# Shaping a nanobody against a sugar ABC transporter permease

The starting design is a nanobody that lies across a mostly helical surface of a sugar ABC transporter permease from Okeania, possibly a single domain of that protein.

Target sequence: MSFENIQLTITLSDLKLEEERLQEDTRNILSEIQVFDGVQKADLISIEKAEPNAKSIGGFLVGILTTEINAKNLKALVGYLGDRLYGKTLKIKAEGNGRKIDIEVGNLEDLKKALAEVDNFLNV

Starting nanobody: QVQLQESGGGLVQAGGSLRLSCAASGSISSSYYITWYRQAPGKQREWVATMSSSGKTAYASSVEGRFTLSRDNAKNTVYLQMNSLKPEDTAVYYCNLFQGFDYYWGQGTQVTVSS

Computed backbone of the complex, before any changes:
């Protein structure tokens, strides 16, 4: 199977973190992802359409970001994020070539399952 | 198999500098990421900086402008140059290698910044 670009929505949560700390972590992860091989772009998500009166820093959601990555690097990115963010609940929604996958990782067992699901998504 | 060894930690006054080294040995892939993390007592491990095998870098906002990654490919060693150190930088610094869907960790090196 050949995918050109996969759209990811990455959601972070940590029940023990204050909103300010989660905001800082989100911005750091955004920067880190942009250096990762195969990433075409990475951005925060605007909250204006989801809840018109809701506010955050600069009008963007805290703990949520999007990225576009070519398919050959998807598994490596998922593996990287799963271990990088260990201790946080990580949700990844990936979409490309008419397929969708939802991944939730909160521990190492979930990560192993997630990597297997990515393999099936990529038809490998 | 990959082994990582950090060095270069120590005690330094605020405003000073240190250079940490992360030396990697074993089977090093052509595609990898070297990351520095740090952990202060009672706090969660914090991402500091990442360098890709192609040489791209990213830094945490708390250290950007003060810390710089560099690499010596002949020695399989990545350096973290830490300038304008602050007491808040006090932590054990860990080097990490990501390749082949696996993480490899060093044992850590202590950095202590006195006011």
């Amino acid at each position: 199977m050949s995918f050109e670009n996969i759209q990811l929505t990455i959601t972070l949560s940590d029940l023990k973190l204050e909103e300010e700390r989660l905001q800082e972590d989100t911005r750091n992860i955004l920067s880190e992802i942009q250096v990762f091989d195969g990433v075409q772009k990475a951005d925060l998500i605007s909250i204006e359409k989801a809840e018109p009166n809701a506010k955050s820093i600069g009008g963007f959601l805290v703990g949520i970001l999007t990225t576009e990555i070519n398919a050959k690097n998807l598994k490596a990115l998922v593996g990287y994020l799963g271990d990088r963010l260990y201790g946080k609940t990580l949700k990844i929604k990936a979409e490309g070539n008419g397929r969708k996958i939802d991944i939730e990782v909160g521990n190492l067992e979930d990560l192993k399952k997630a990597l297997a699901e990515v393999d099936n998504f990529l038809n490998v | 198999q990959v082994q990582l060894q950090e060095s270069g930690g120590g005690l330094v006054q605020a405003g000073g500098s240190l250079r940490l080294s992360c030396a990697a040995s074993g089977s090093i892939s052509s595609s990898y990421y070297i990351t520095w993390y740090r952990q202060a007592p009672g706090k969660q491990r914090e991402w500091v900086a990442t360098m890709s095998s192609s040489g791209k870098t990213a830094y945490a906002s708390s250290v950007e402008g003060r810390f710089t990654l560099s690499r010596d490919n002949a020695k399989n060693t990545v350096y973290l140059q830490m300038n304008s150190l602050k007491p808040e930088d006090t932590a054990v610094y860990y080097c990490n290698l990501f390749q082949g869907f696996d993480y490899y960790w060093g044992q850590g090196t202590q950095v202590t910044v006195s006011s």

Numbering is sequential along each chain, with no antibody scheme. All structures and binding effects here are computed, and none is measured.

In the binder's CDR1 loop, Y33 meets target F36 and D37. CDR2 rests on target S31 and V35, and framework W47 covers target N28, E32 and R84. In CDR3, F98, F101 and Y103 line the target helix between K75 and R84. Each candidate is built on the parent, the best design so far.

## Across the three loops

What follows from Y33→F/Y103→I? Y33 hydrogen-bonds to target D37, and Y103 to the backbone of target Y80 and R84.

Prediction: Computed binding goes down. F33 touches target F36 and Y80, and I103 touches target D83, but the tyrosines' hydrogen bonds are gone. Either loss could be responsible.

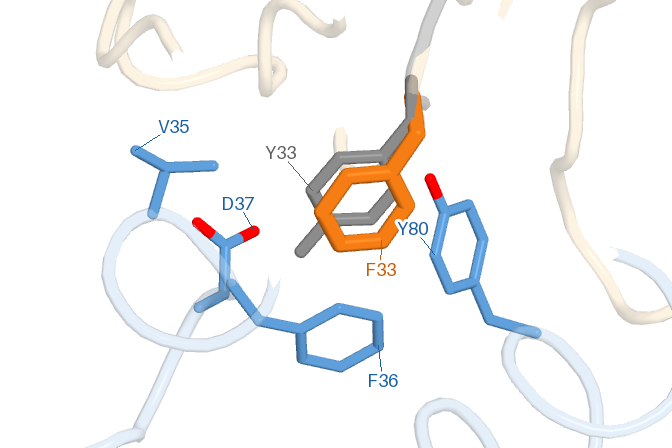
Y33→F beside target V35, F36, D37 and Y80, with the old side chain gray, the new orange and the target blue. Here and below, any dashes link polar atoms that lie close in one sampled model; the text goes by what most predictions agree on, which may be fewer bonds.

What about S31→H/S52→Y, where the serines only graze target D37 and V35, respectively?

Prediction: Predicted affinity is far lower. The binder cannot be placed reliably, so no contacts explain the drop.

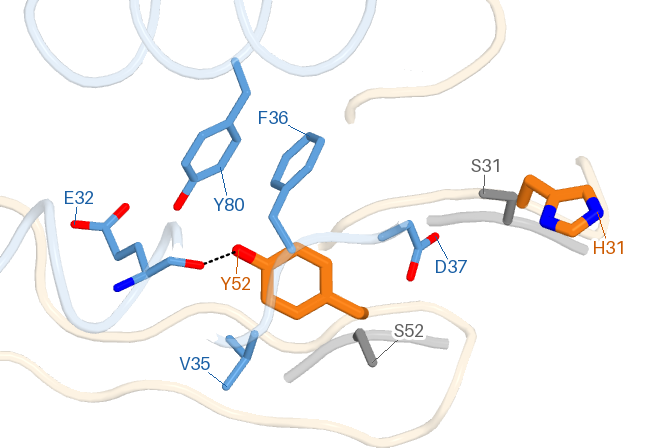
S31→H/S52→Y near target E32, V35 and D37.

How does F98→W/Y103→S fare? F98 lies against target G79 and Y80, and Y103 against target Y80 and D83.

Prediction: The modelled interface improves, and this candidate becomes the parent. W98 spans target A76, G79, Y80 and D83, while S103 hydrogen-bonds to that aspartate. Binder T50 gains a bond to target E32. The larger ring may cover the helix better, though neither replacement is tested alone.

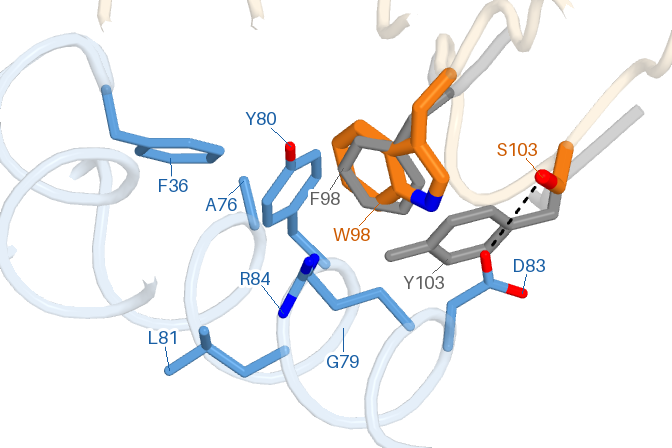
F98→W/Y103→S with target A76, G79, Y80 and D83.

## CDR3 along the helix

What does S103→P do, given the serine's hydrogen bond to target D83?

Prediction: Computed binding holds level, and the parent stays. Proline rests against target D83 without that bond, which may be dispensable or offset by new bonds from binder T35 and Q44 to target Y80 and K88.

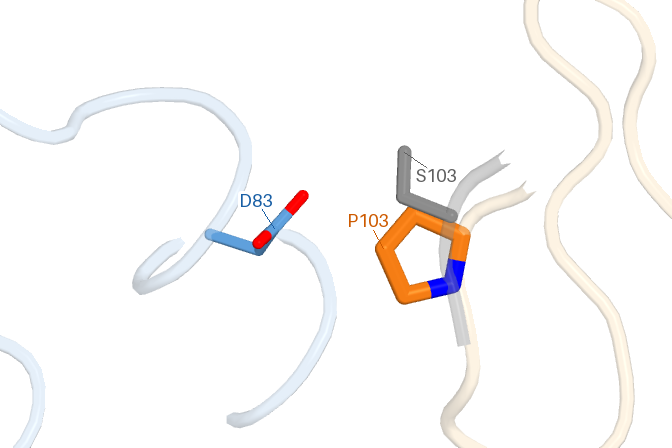
S103→P beside target D83.

And F101→L/S103→Y? F101 contacts target K75, A76, G79 and L115, while S103 bonds to target D83.

Prediction: The calculation disfavors the pair. L101 reaches only target K75, and Y103 touches target D83 without a hydrogen bond. Binder W98 loses target A76, so the loop may fit less snugly.

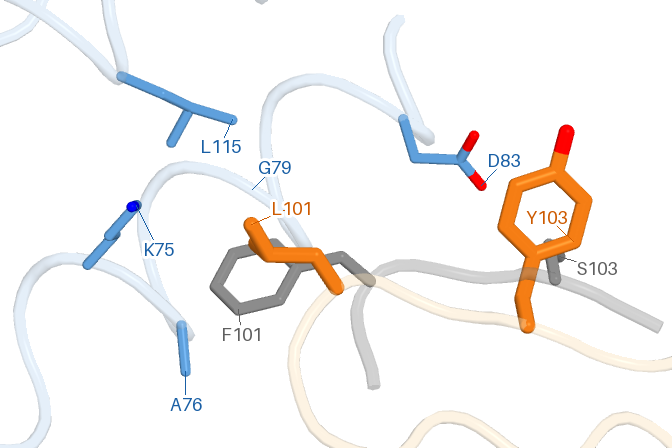
F101→L/S103→Y with target K75, A76, D83 and L115.

Starting from those same contacts, where does F101→G/S103→D lead?

Prediction: Predicted affinity is about the same, and the parent is kept. Glycine gives up the ring's contacts, while D103 forms a salt bridge with target R84 despite the nearby negative charge of target D83. The bridge may compensate for lost packing.

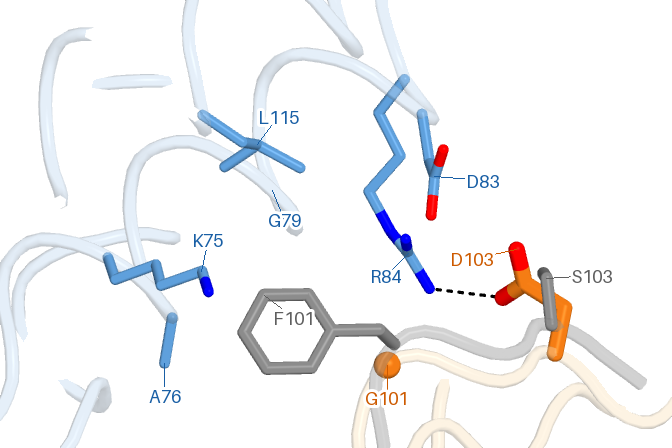
F101→G/S103→D with target K75, D83, R84 and L115.

## CDR2 around target V35

Binder T50 hydrogen-bonds to target E32. What comes of T50→N?

Prediction: The calculation has no clear preference, so T50 stays. Asparagine bonds to the backbone of target E32 and leans on target E32 and V35, apparently trading one polar contact for another.

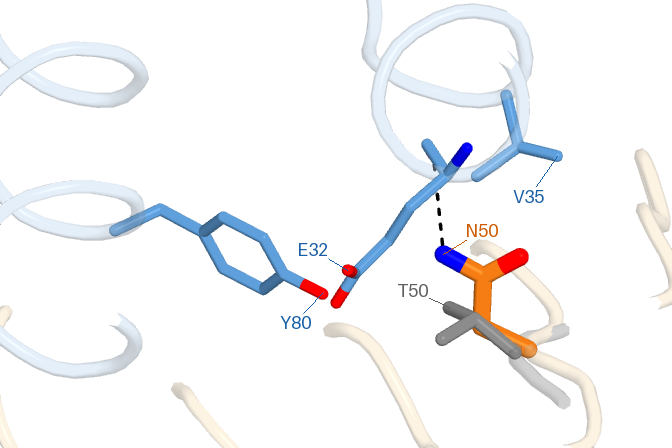
T50→N with target E32, V35 and Y80.

S52 just brushes target V35. Does S52→R matter?

Prediction: Computed binding hardly moves, and S52 is retained. Arginine bonds to the backbone of target V35 and forms a salt bridge with target D37, but binder T50 loses its bond to target E32. Gains and losses may cancel.

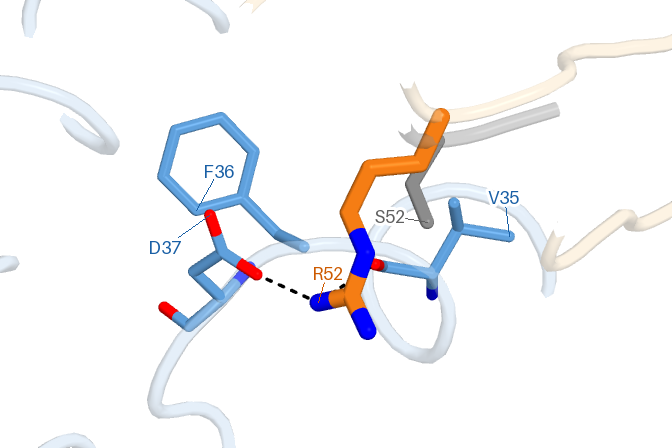
S52→R with target V35, F36 and D37.

## Around target F36 and D37

What happens with Y33→R/S54→R? Y33 sits against target F36 and Y80 and bonds to the backbone of target D37, a residue that binder S54 scarcely reaches.

Prediction: This candidate is less likely to bind, by the model. R33 keeps both aromatic neighbors but lacks the backbone bond, and R54 stays peripheral. Arginine probably imitates only part of the tyrosine's fit.

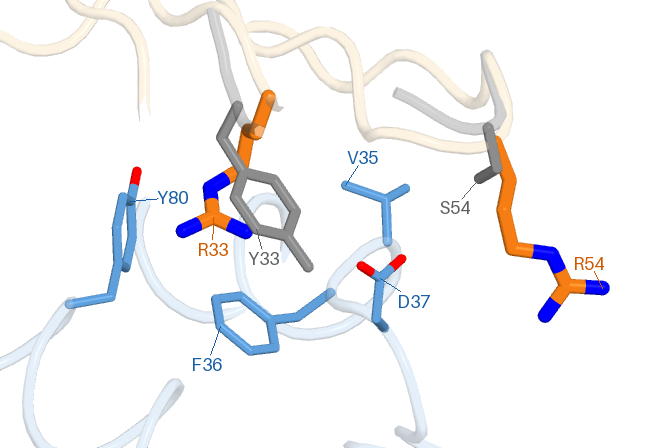
Y33→R/S54→R near target F36, D37 and Y80.

How about Y33→S alone, putting a short polar side chain where the ring meets target F36, D37 and Y80?

Prediction: The modelled interface deteriorates. S33 makes no lasting contact, although binder S53 picks up a bond to target D37. Serine's hydroxyl presumably falls short without the ring to carry it.

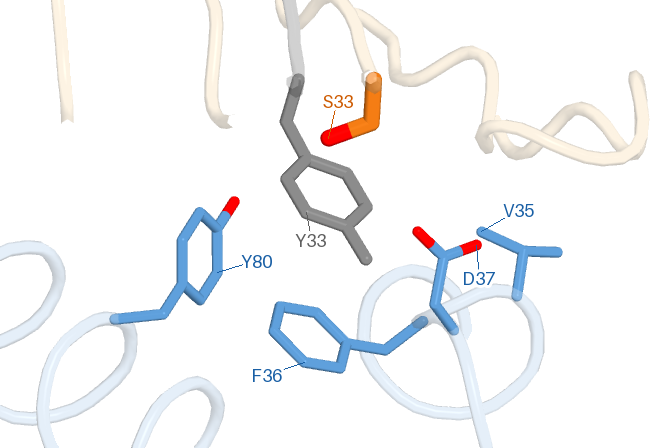
Y33→S with target V35, F36, D37 and Y80.

What of S31→R/Y33→S, which alters that same tyrosine and a serine that skims target D37?

Prediction: Predicted affinity is lower than the parent's. Neither new residue settles on the target, and binder W98 and F101 shed some helix contacts. The missing tyrosine is the likely cause.

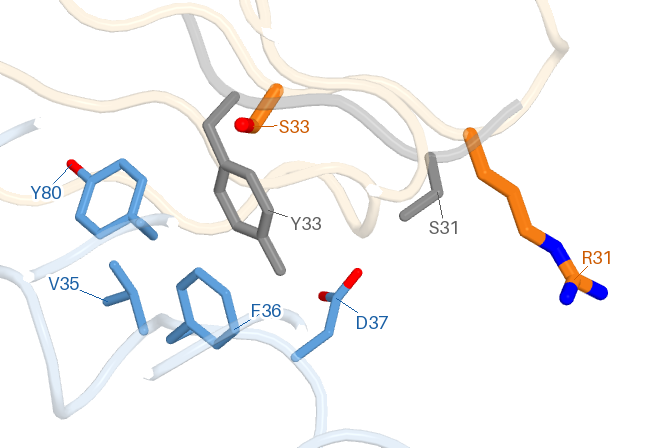
S31→R/Y33→S near target F36, D37 and Y80.

And Y33→S/S52→N, where the second serine lightly touches target V35?

Prediction: Computed binding falls. N52 bonds to the backbone of target V35, but S33 is again disengaged. The added bond seems insufficient to replace the tyrosine's contacts.

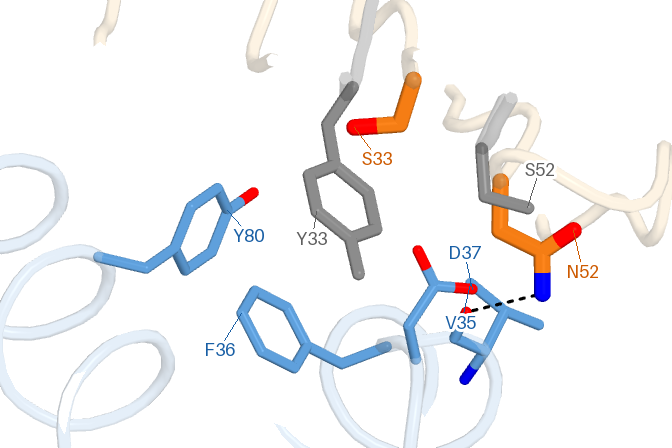
Y33→S/S52→N near target V35, F36 and D37.

Binder Y33 and W98 both touch target Y80. What results from Y33→L/W98→M?

Prediction: The calculation strongly disfavors it. L33 contacts target V35, F36 and Y80 without the backbone bond, and M98 retains only target Y80. These greasy side chains probably cannot match the broad rings, though each one's share is unresolved.

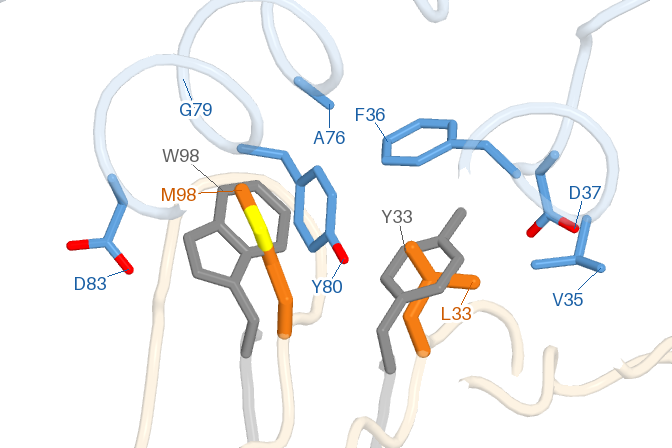
Y33→L/W98→M with target F36, A76, Y80 and D83.

## The rim of the interface

Binder D102 has no stable contact with the target. What would you expect from D102→Q?

Prediction: Predicted affinity is higher, and this candidate becomes the parent. Q102 makes no stable contact either, so the contacts do not explain the gain. Removing a negative charge might ease longer-range repulsion from acidic target residues.

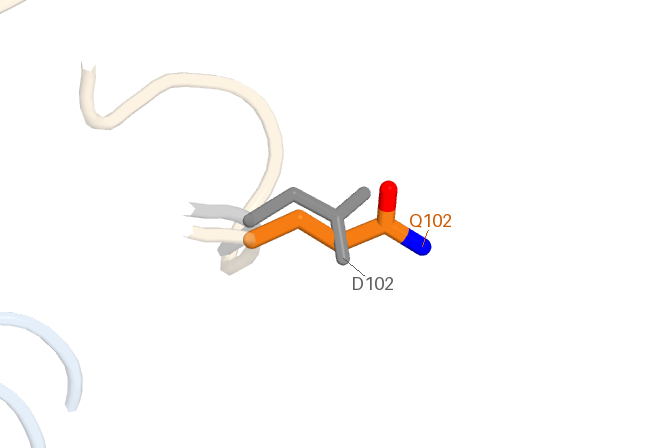
D102→Q, with no target residue close enough to draw.

Binder S31 and S54 both graze target D37. How does S31→T/S54→K compare?

Prediction: By the model, binding is less likely. T31 has no steady partner, and K54 forms no salt bridge with target D37. The contacts offer no clear cause.

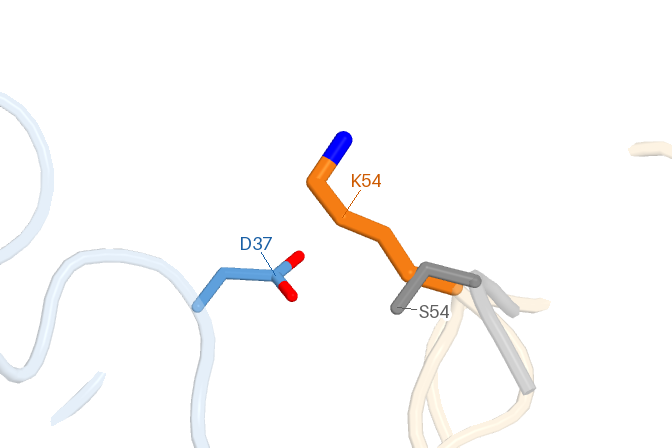
S54→K beside target D37.

What does S31→T do by itself, at that glancing contact with target D37?

Prediction: Computed binding is essentially unchanged, and the parent stands. Threonine makes the same faint contact, suggesting that the preceding loss comes from K54 or from the combination.

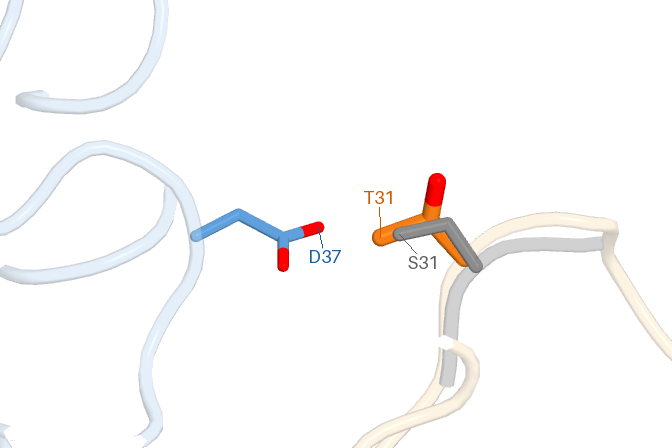
S31→T beside target D37.

## The whole interface

The best design carries F98→W/D102→Q/Y103→S. Its predicted binding is far better than the starting design's, and its interface is modelled with confidence.

Final nanobody: QVQLQESGGGLVQAGGSLRLSCAASGSISSSYYITWYRQAPGKQREWVATMSSSGKTAYASSVEGRFTLSRDNAKNTVYLQMNSLKPEDTAVYYCNLWQGFQSYWGQGTQVTVSS

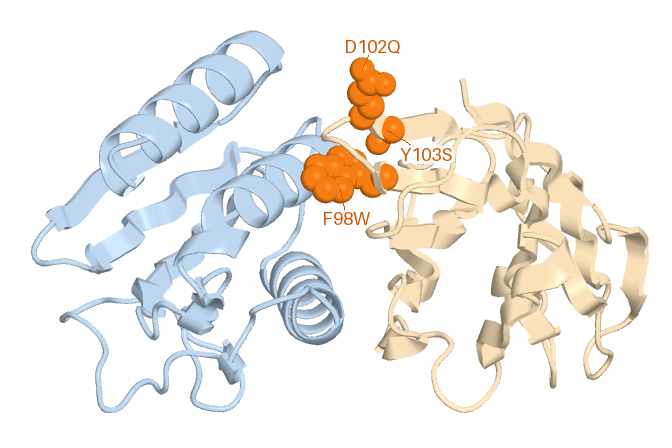
The final complex, target pale blue and binder pale orange, with side chains that differ from the start as orange spheres.

The predictions favor two aromatic anchors around target Y80: tyrosine at binder position 33, which also bonds to the backbone of target D37, and tryptophan at 98, paired with serine at 103. Proline is tolerated at 103, and neutral glutamine is preferred to aspartate at 102. Binder F101 adds helix contacts, though glycine serves about as well alongside D103. Framework Y37 and W47 support the interface but are never varied.

Extra polar contacts from binder positions 50 and 52 bring no computed gain. The predictions argue against replacing Y33, especially together with W98, and against pairing H31 with Y52. They also disfavor positive residues at 54, although these are tried only alongside other replacements.